Mutations in a nanobody designed against CutA

The target was the divalent-cation tolerance protein CutA: MTHQTKLIYVFWMCREKQEAKKIIRGLLDQRLIACASIFPEVESIYRWEGKIEESQEVKVILKTTLKHFGAAQSYIQKHCSYEVPEILQVDIAQGNPRYLSWVVQETSFSDHS

The starting nanobody, numbered sequentially like the target, was: EVQLVESGGGLVQAGESLRLSCAASGSTFNIIYMGWYRQPPGKQREGVAAITERGTLQYAESVKGRFAISKANAKNTVYLQMNSLRPEDTAVYYCKVVVNLVDYWGQGTQVTVSS

Structure prediction before any mutation:
């Protein structure tokens, strides 16, 4: 049986940088992601309880494969401080072949099927 | 298409050794990852050992120092030397080979370690 590997970003909003780093290290240790990029000072603007609010957050972009999304999401939800964290899959349509191969190599050990 | 043939499983006593082989054939022009996984009775499949195209080795903590992965590039074959076997190593062992971004799995070979 053959399976085409789909590469994804995971967009994740986190309360603060130190929390993001701790969770990212856990994801790397389990080989659920190949890489994470941290954007440490992001302003979020949104409507909350009838008012427009602004807050400072940390944006994290994870690089992994589709088959690991569920496990990565579960790990983040278990360890993050937000009750309902933003965790979004973004499909990668194409990219540098050698980079995509590297992502697959770094995450294949954690495959279950 | 890629075909995988696993061999080398069997019944052994605790403390003994086995060597598993997995030969890949067909469209194997760009193998980027070769690895062994196992599924113990009633459990999920787990990674055991792997080798990347650049030769980087990966091992499960439970097998470090006892198992060794190697490959013969000319034969597109990956080997798993399993020494000091324990009853908890009992599982179906699966070979996985990644060609470009496509996963190929073997049918599995049974390893049973009696105490």
């Amino acid at each position: 049986m053959t399976h085409q590997t789909k590469l994804i970003y995971v967009f994740w909003m986190c309360r603060e940088k130190q929390e993001a780093k701790k969770i990212i290290r856990g994801l790397l240790d389990q080989r659920l992601i190949a890489c994470a990029s941290i954007f440490p000072e992001v302003e979020s603007i949104y409507r909350w309880e009838g008012k427009i609010e602004e807050s400072q957050e940390v944006k994290v972009i994870l690089k992994t494969t589709l088959k690991h999304f569920g496990a990565a999401q579960s790990y983040i939800q278990k360890h993050c401080s937000y009750e309902v964290p933003e965790i979004l899959q973004v499909d990668i349509a194409q990219g540098n072949p050698r980079y995509l191969s590297w992502v697959v190599q770094e995450t294949s050990f954690s495959d279950h099927s | 298409e890629v075909q995988l043939v696993e061999s080398g499983g069997g019944l052994v006593q605790a403390g003994e050794s086995l060597r598993l082989s997995c030969a890949a054939s067909g469209s194997t022009f760009n193998i980027i990852y070769m690895g062994w996984y196992r599924q113990p009775p009633g459990k999920q499949r787990e990674g055991v050992a792997a080798i990347t195209e650049r030769g980087t080795l990966q091992y499960a903590e439970s097998v470090k120092g006892r198992f060794a992965i190697s490959k013969a590039n000319a034969k597109n074959t990956v080997y798993l030397q399993m020494n000091s076997l324990r009853p908890e190593d009992t599982a179906v062992y699966y070979c996985k080979v990644v060609v470009n971004l496509v996963d190929y799995w073997g049918q599995g070979t049974q390893v049973t370690v009696s105490s």

Every structure and binding outcome described here was predicted by computation rather than measured.

The first candidate, Y33->L/Y59->H, scored far below the starting design. In CDR1, Y33 had rested against target S108 and hydrogen-bonded to the backbone of target F109. Leucine reached target Q105 and S108 but lost the link to F109, while binder position 59 only grazed F109 with either side chain. Binder R45 and W105 also lost contacts with the target's tail. Removing the ring at 33 may have been costly, although the mutations were not separated.

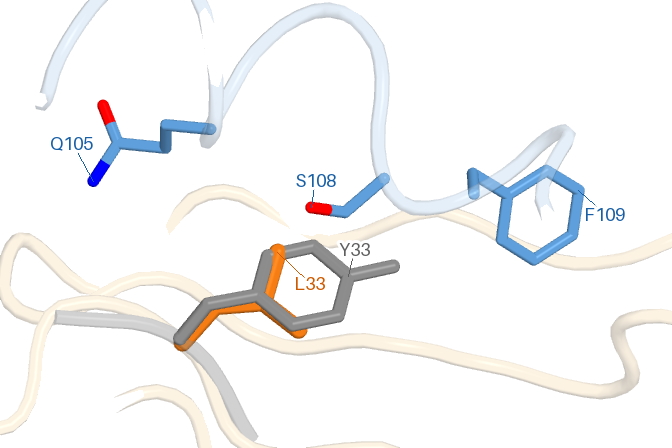
Y33->L beside target Q105, S108 and F109, with the old side chain in gray, the new one in orange and target residues in blue. Only one of the repeated predictions is pictured each time, with dashes for its possible hydrogen bonds; the description keeps to bonds found in a majority of the models.

Q58->I, in CDR2, was predicted to strengthen binding and became the running best. Both side chains lay against target R31 and F109. Since the partners were unchanged, the gain probably came from isoleucine offering a better nonpolar surface to the phenyl ring and to the aliphatic part of the arginine.

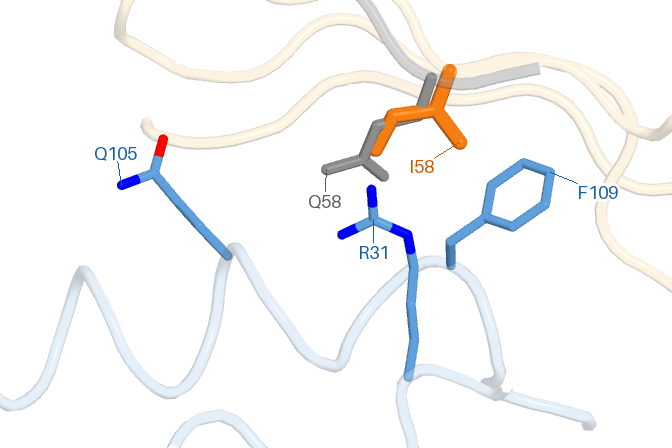
Q58->I with target R31, Q105 and F109.

With I32->V/E53->G/L101->Y added to that design, the candidate was much less likely to bind, by the model. Binder I32 had spanned S101, V104 and Q105 of the target helix, whereas valine reached only Q105. Glycine at 53 lost a backbone hydrogen bond to the same glutamine. In CDR3, tyrosine kept the hydrogen bonds of L101 to target T5 and its contacts with target L100 and V104, and added target Q4. A thinner hold on the helix or the bulkier ring could have been responsible.

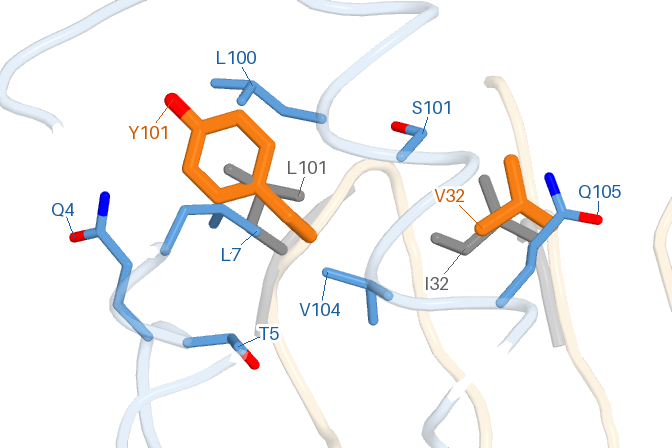
L101->Y and I32->V among target Q4, T5, L7, L100, S101, V104 and Q105.

The candidate I58->E/V98->Q/L101->E scored far below the running best. The model could not place it reliably, so its contacts were unknown. Three nonpolar binder residues had become polar or charged: I58 beside target F109, V98 at the fringe of target V104 and S108, and L101 against target L100 and V104. Burying carboxylates against such hydrophobic surfaces would be expected to be costly.

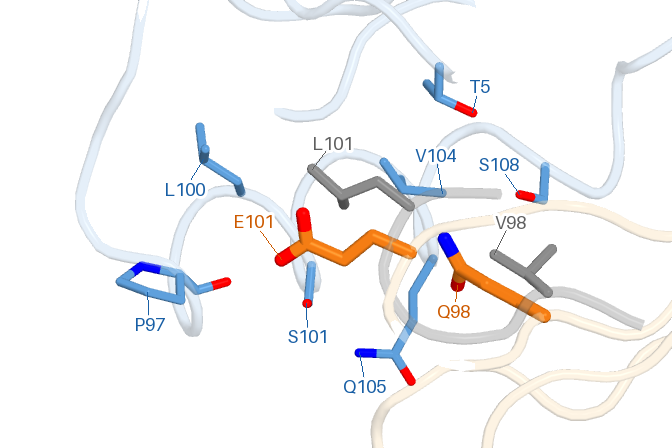
L101->E and V98->Q, laid onto the earlier design's pose, with target T5, P97, L100, S101, V104, Q105 and S108.

I32->M/Y59->S was predicted to weaken binding. Methionine retained target S101 and Q105 but gave up V104, which binder V98 now touched instead. Serine at 59, like tyrosine, hardly met target F109. A flexible methionine may have fitted the helix less well than a branched residue, but the loss of the ring at 59 could also have mattered.

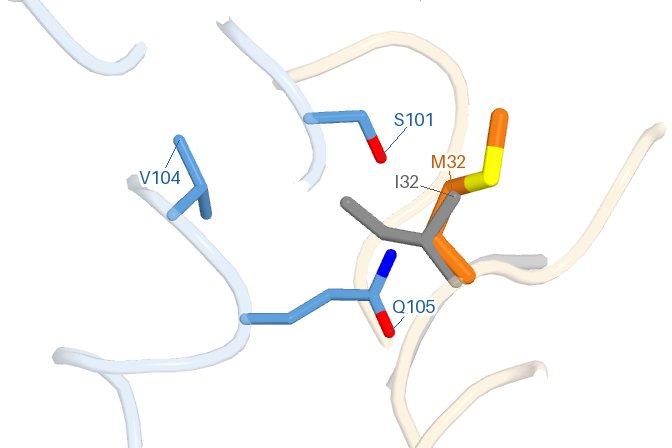
I32->M against target S101, V104 and Q105.

The pair I32->V/D103->Q scored above the running best and replaced it. In CDR3, D103 had formed a salt bridge with target K67 while sitting close to the like charge of target D111. Glutamine gave up the bridge, hydrogen-bonded to D111 and preserved the backbone pairing with target H3. Binder K96 lost both its salt bridge to D111 and its unfavorable proximity to K67, and binder Y37 and R45 made new contacts with target H112. Valine again touched only target Q105. Relief of charge repulsion was a plausible cause, though neither mutation was tested alone.

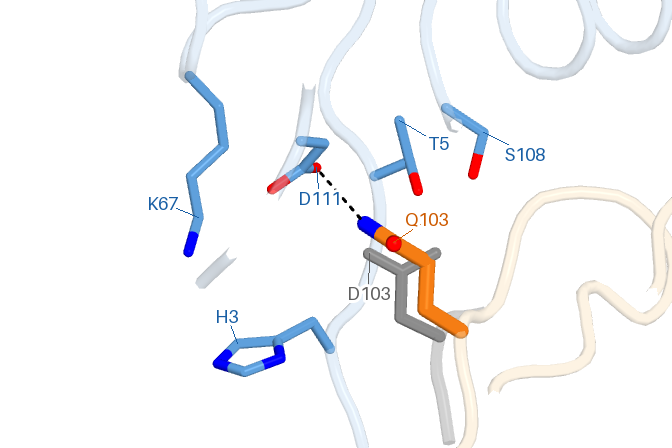
D103->Q with target H3, T5, K67, S108 and D111.

By the model, Y33->F/E53->K/R54->S made the nanobody more likely to bind, and all three mutations were carried forward. Phenylalanine lacked the hydroxyl that had bonded to the backbone of target F109, but it lay against S108 and F109, and binder Y37 now bonded to that backbone. Lysine at 53 kept the backbone hydrogen bond to target Q105, while losing the glutamate's other bond to it and a salt bridge with target R98. Serine gained a hydrogen bond to Q105 where R54 had made no lasting contact. The benefit could not be assigned to any one change.

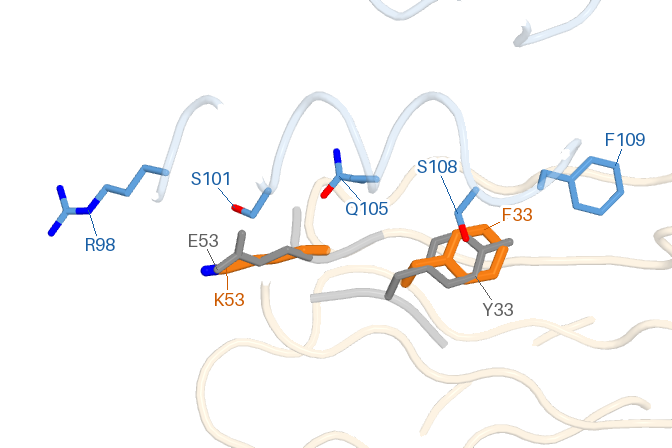
Y33->F and E53->K with target R98, S101, Q105, S108 and F109.

The candidate F33->Y/S54->R/Q103->D, which restored three starting residues, scored below the new running best. Tyrosine regained its bond to the backbone of target F109 as binder Y37 lost its own, and arginine forfeited the bond to target Q105. Aspartate recovered the salt bridge to target K67 along with the repulsion from target D111. Although binder K96 also bridged to D111 again, the extra ion pairs apparently did not make up for the losses.

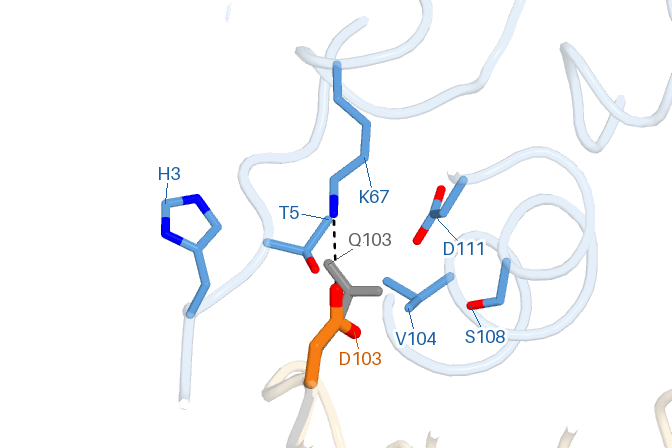
Q103->D with target H3, T5, K67, V104, S108 and D111.

A large weakening of binding was predicted for V32->L/K53->E/Q103->D. Leucine added a contact with target S101, and glutamate bonded to target Q105 in place of the backbone bond at 53, while binder S54 lost its hold on that residue. Aspartate again sat near both K67 and D111 of the target, this time without the backbone pairing to H3. Binder R45 and K96 also lost hydrogen bonds, so the damage seemed spread across the interface.

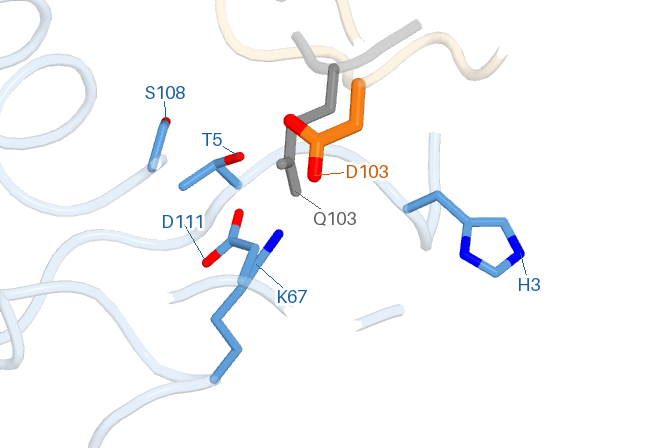
Q103->D beside target H3, T5, K67, S108 and D111.

F33->Q/T52->Y left the nanobody far less likely to bind, by the model. No dependable complex emerged. Glutamine removed the ring that had covered target S108 and F109, and tyrosine put a large ring where the small CDR2 threonine had met target Q105. Lost nonpolar contact and crowding were both possible explanations.

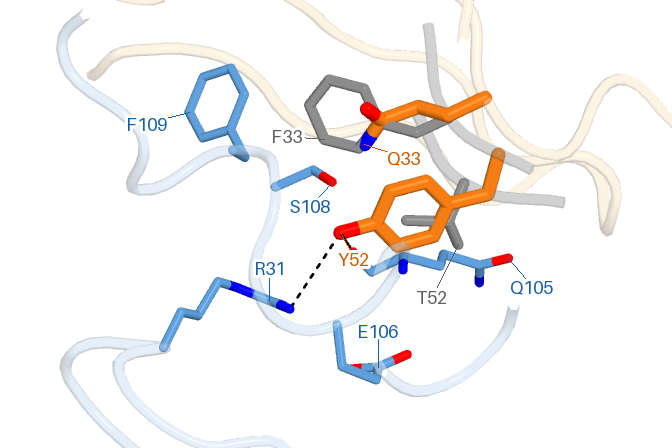
F33->Q and T52->Y with target R31, Q105, E106, S108 and F109.

V32->L/A50->V/Y104->F scored far below the running best. Its position on the target was uncertain. In the running best, binder V32 touched target Q105, A50 sat against target F109, and Y104 lay on target T2. Even these conservative changes may have overfilled close-fitting sites, particularly at 50, but the cause could not be identified.

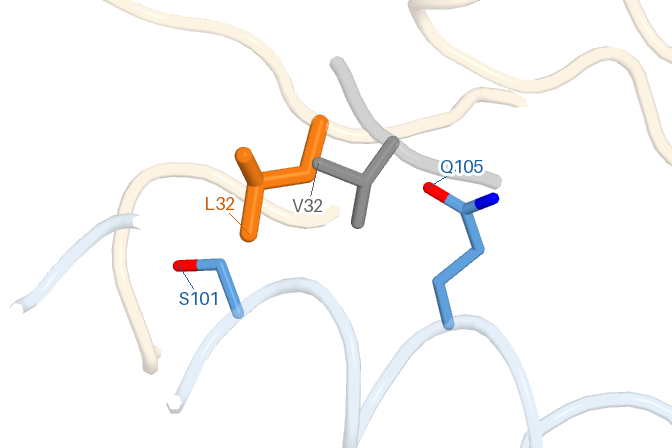
V32->L beside target S101 and Q105.

The CDR3 mutations L101->Y/V102->E/Q103->D were predicted to weaken binding greatly. Tyrosine kept the bonds to target T5 but exchanged target L7 for V104. Glutamate touched target H3 as well as Q4, and aspartate added bonds to H3 and T5 and the bridge to K67, while again approaching D111. Binder K96 lost a bond to target S108, and binder Y104 moved from target T2 to H3. The added contacts did not explain the result; two adjacent acids near D111 and a poorly fitting ring might have outweighed them.

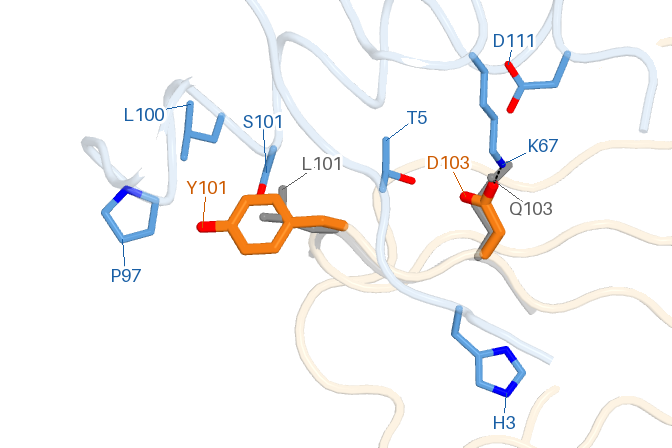
L101->Y and Q103->D with target H3, T5, K67, P97, L100, S101 and D111.

For V32->A/L101->K, the model judged binding much less likely. It found no trustworthy arrangement of the two proteins. Alanine shortened the side chain facing target Q105, and lysine brought a charge to the site where leucine had nestled against target L7, L100 and S101. That largely nonpolar patch probably offered little compensation for stripping water from an amine.

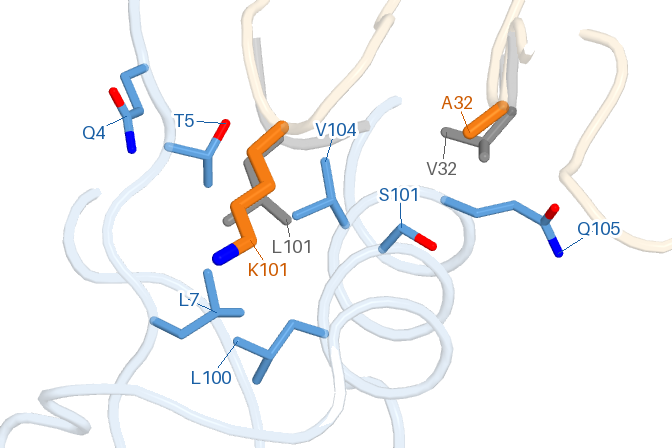
L101->K and V32->A, laid onto the earlier design's pose, with target Q4, T5, L7, L100, S101, V104 and Q105.

S54->I scored about level with the running best, which was retained. Isoleucine lost the serine's hydrogen bond to target Q105 and only brushed Q105 and E106. That bond therefore seemed dispensable, as might be expected at the rim of an interface, where water competes for polar groups.

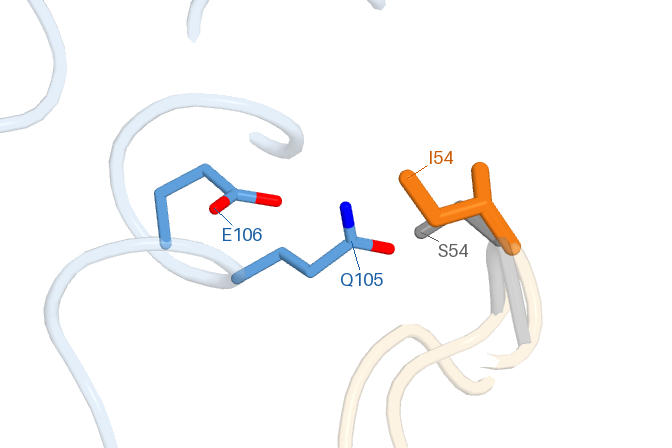
S54->I near target Q105 and E106.

Binding was predicted to be much weaker with N30->Q/A50->K. The model did not settle on a binding mode. Binder N30, in CDR1, had been only marginally in contact with target S101, whereas A50 lay directly against target F109. A long, charged lysine in the space of a methyl group was the more likely cause, although this was not isolated.

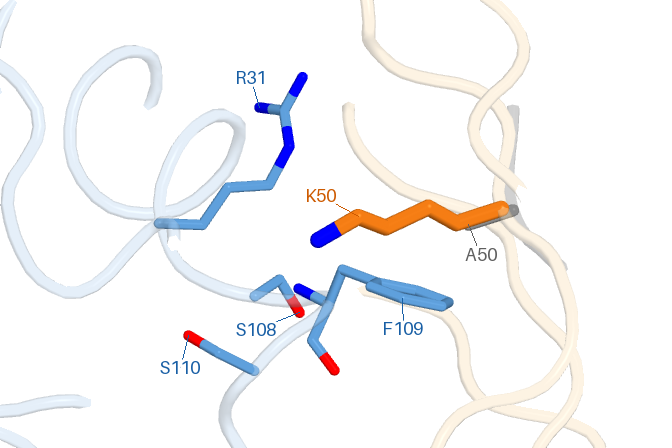
A50->K, laid onto the earlier design's pose, with target R31, S108, F109 and S110.

The candidate S54->T/Y59->F/L101->F fell far below the running best in score. Its contacts could not be assigned with confidence. Threonine retained a hydroxyl near target Q105, and position 59 lost one at the margin of target F109. Suspicion fell mainly on the ring at 101, since position 54 had already tolerated a branched side chain.

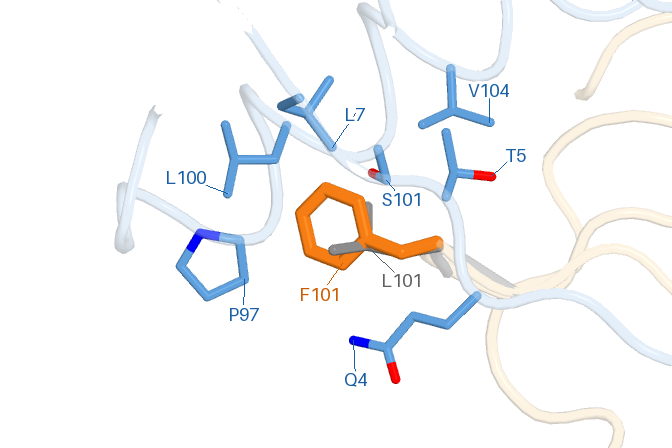
L101->F, laid onto the earlier design's pose, with target Q4, T5, L7, P97, L100, S101 and V104.

L101->F alone was also predicted to weaken binding greatly. Phenylalanine lost the hydrogen bonds to target T5 and the close fit against target L7, L100 and S101, and only skimmed T5, K6 and L7. Binder R45 lost a bond to target H112, and binder Q103 its bond to target D111. This mutation was thus sufficient for a large predicted loss, suggesting that the site required the shape of leucine as well as its hydrophobicity.

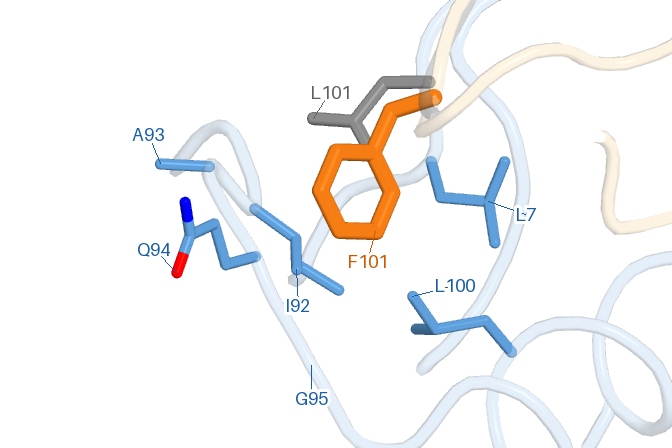
L101->F, with the old binder laid onto the new pose, among target L7, I92, A93, Q94, G95 and L100.

The best design overall carried I32->V/Y33->F/E53->K/R54->S/Q58->I/D103->Q. It scored far above the starting nanobody, and its interface was predicted with confidence.

Its sequence was: EVQLVESGGGLVQAGESLRLSCAASGSTFNIVFMGWYRQPPGKQREGVAAITKSGTLIYAESVKGRFAISKANAKNTVYLQMNSLRPEDTAVYYCKVVVNLVQYWGQGTQVTVSS

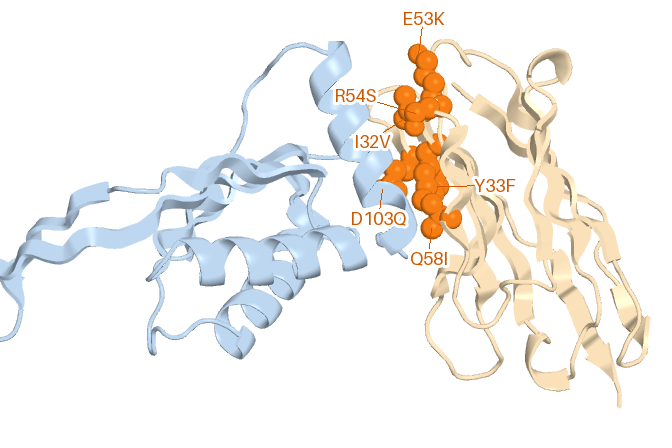
The final complex, with the target in pale blue, the binder in pale orange and the side chains that differ from the start as orange spheres.

Taken together, the predictions favored a binder that surrounded target F109 with an aromatic residue at 33, a small alanine at 50 and a nonpolar isoleucine at 58, with framework Y37 bonding to the neighboring backbone. Along the target helix, they favored compact residues at binder positions 32 and 52 against Q105, while position 54 accepted either serine or isoleucine. In CDR3, they favored leucine at 101 against target L7 and L100, backbone pairing from positions 101 and 103 to target T5 and H3, and a neutral glutamine at 103 beside target D111. Framework R45 and W105 held the target's tail at H112 and S113. The changes to avoid, by the model, were rings or charges at 101, enlargement at 50 or 52, loss of the ring at 33 and an acid at 103. Of these, only phenylalanine at 101 was tested alone, and the rest were inferred from combined mutations.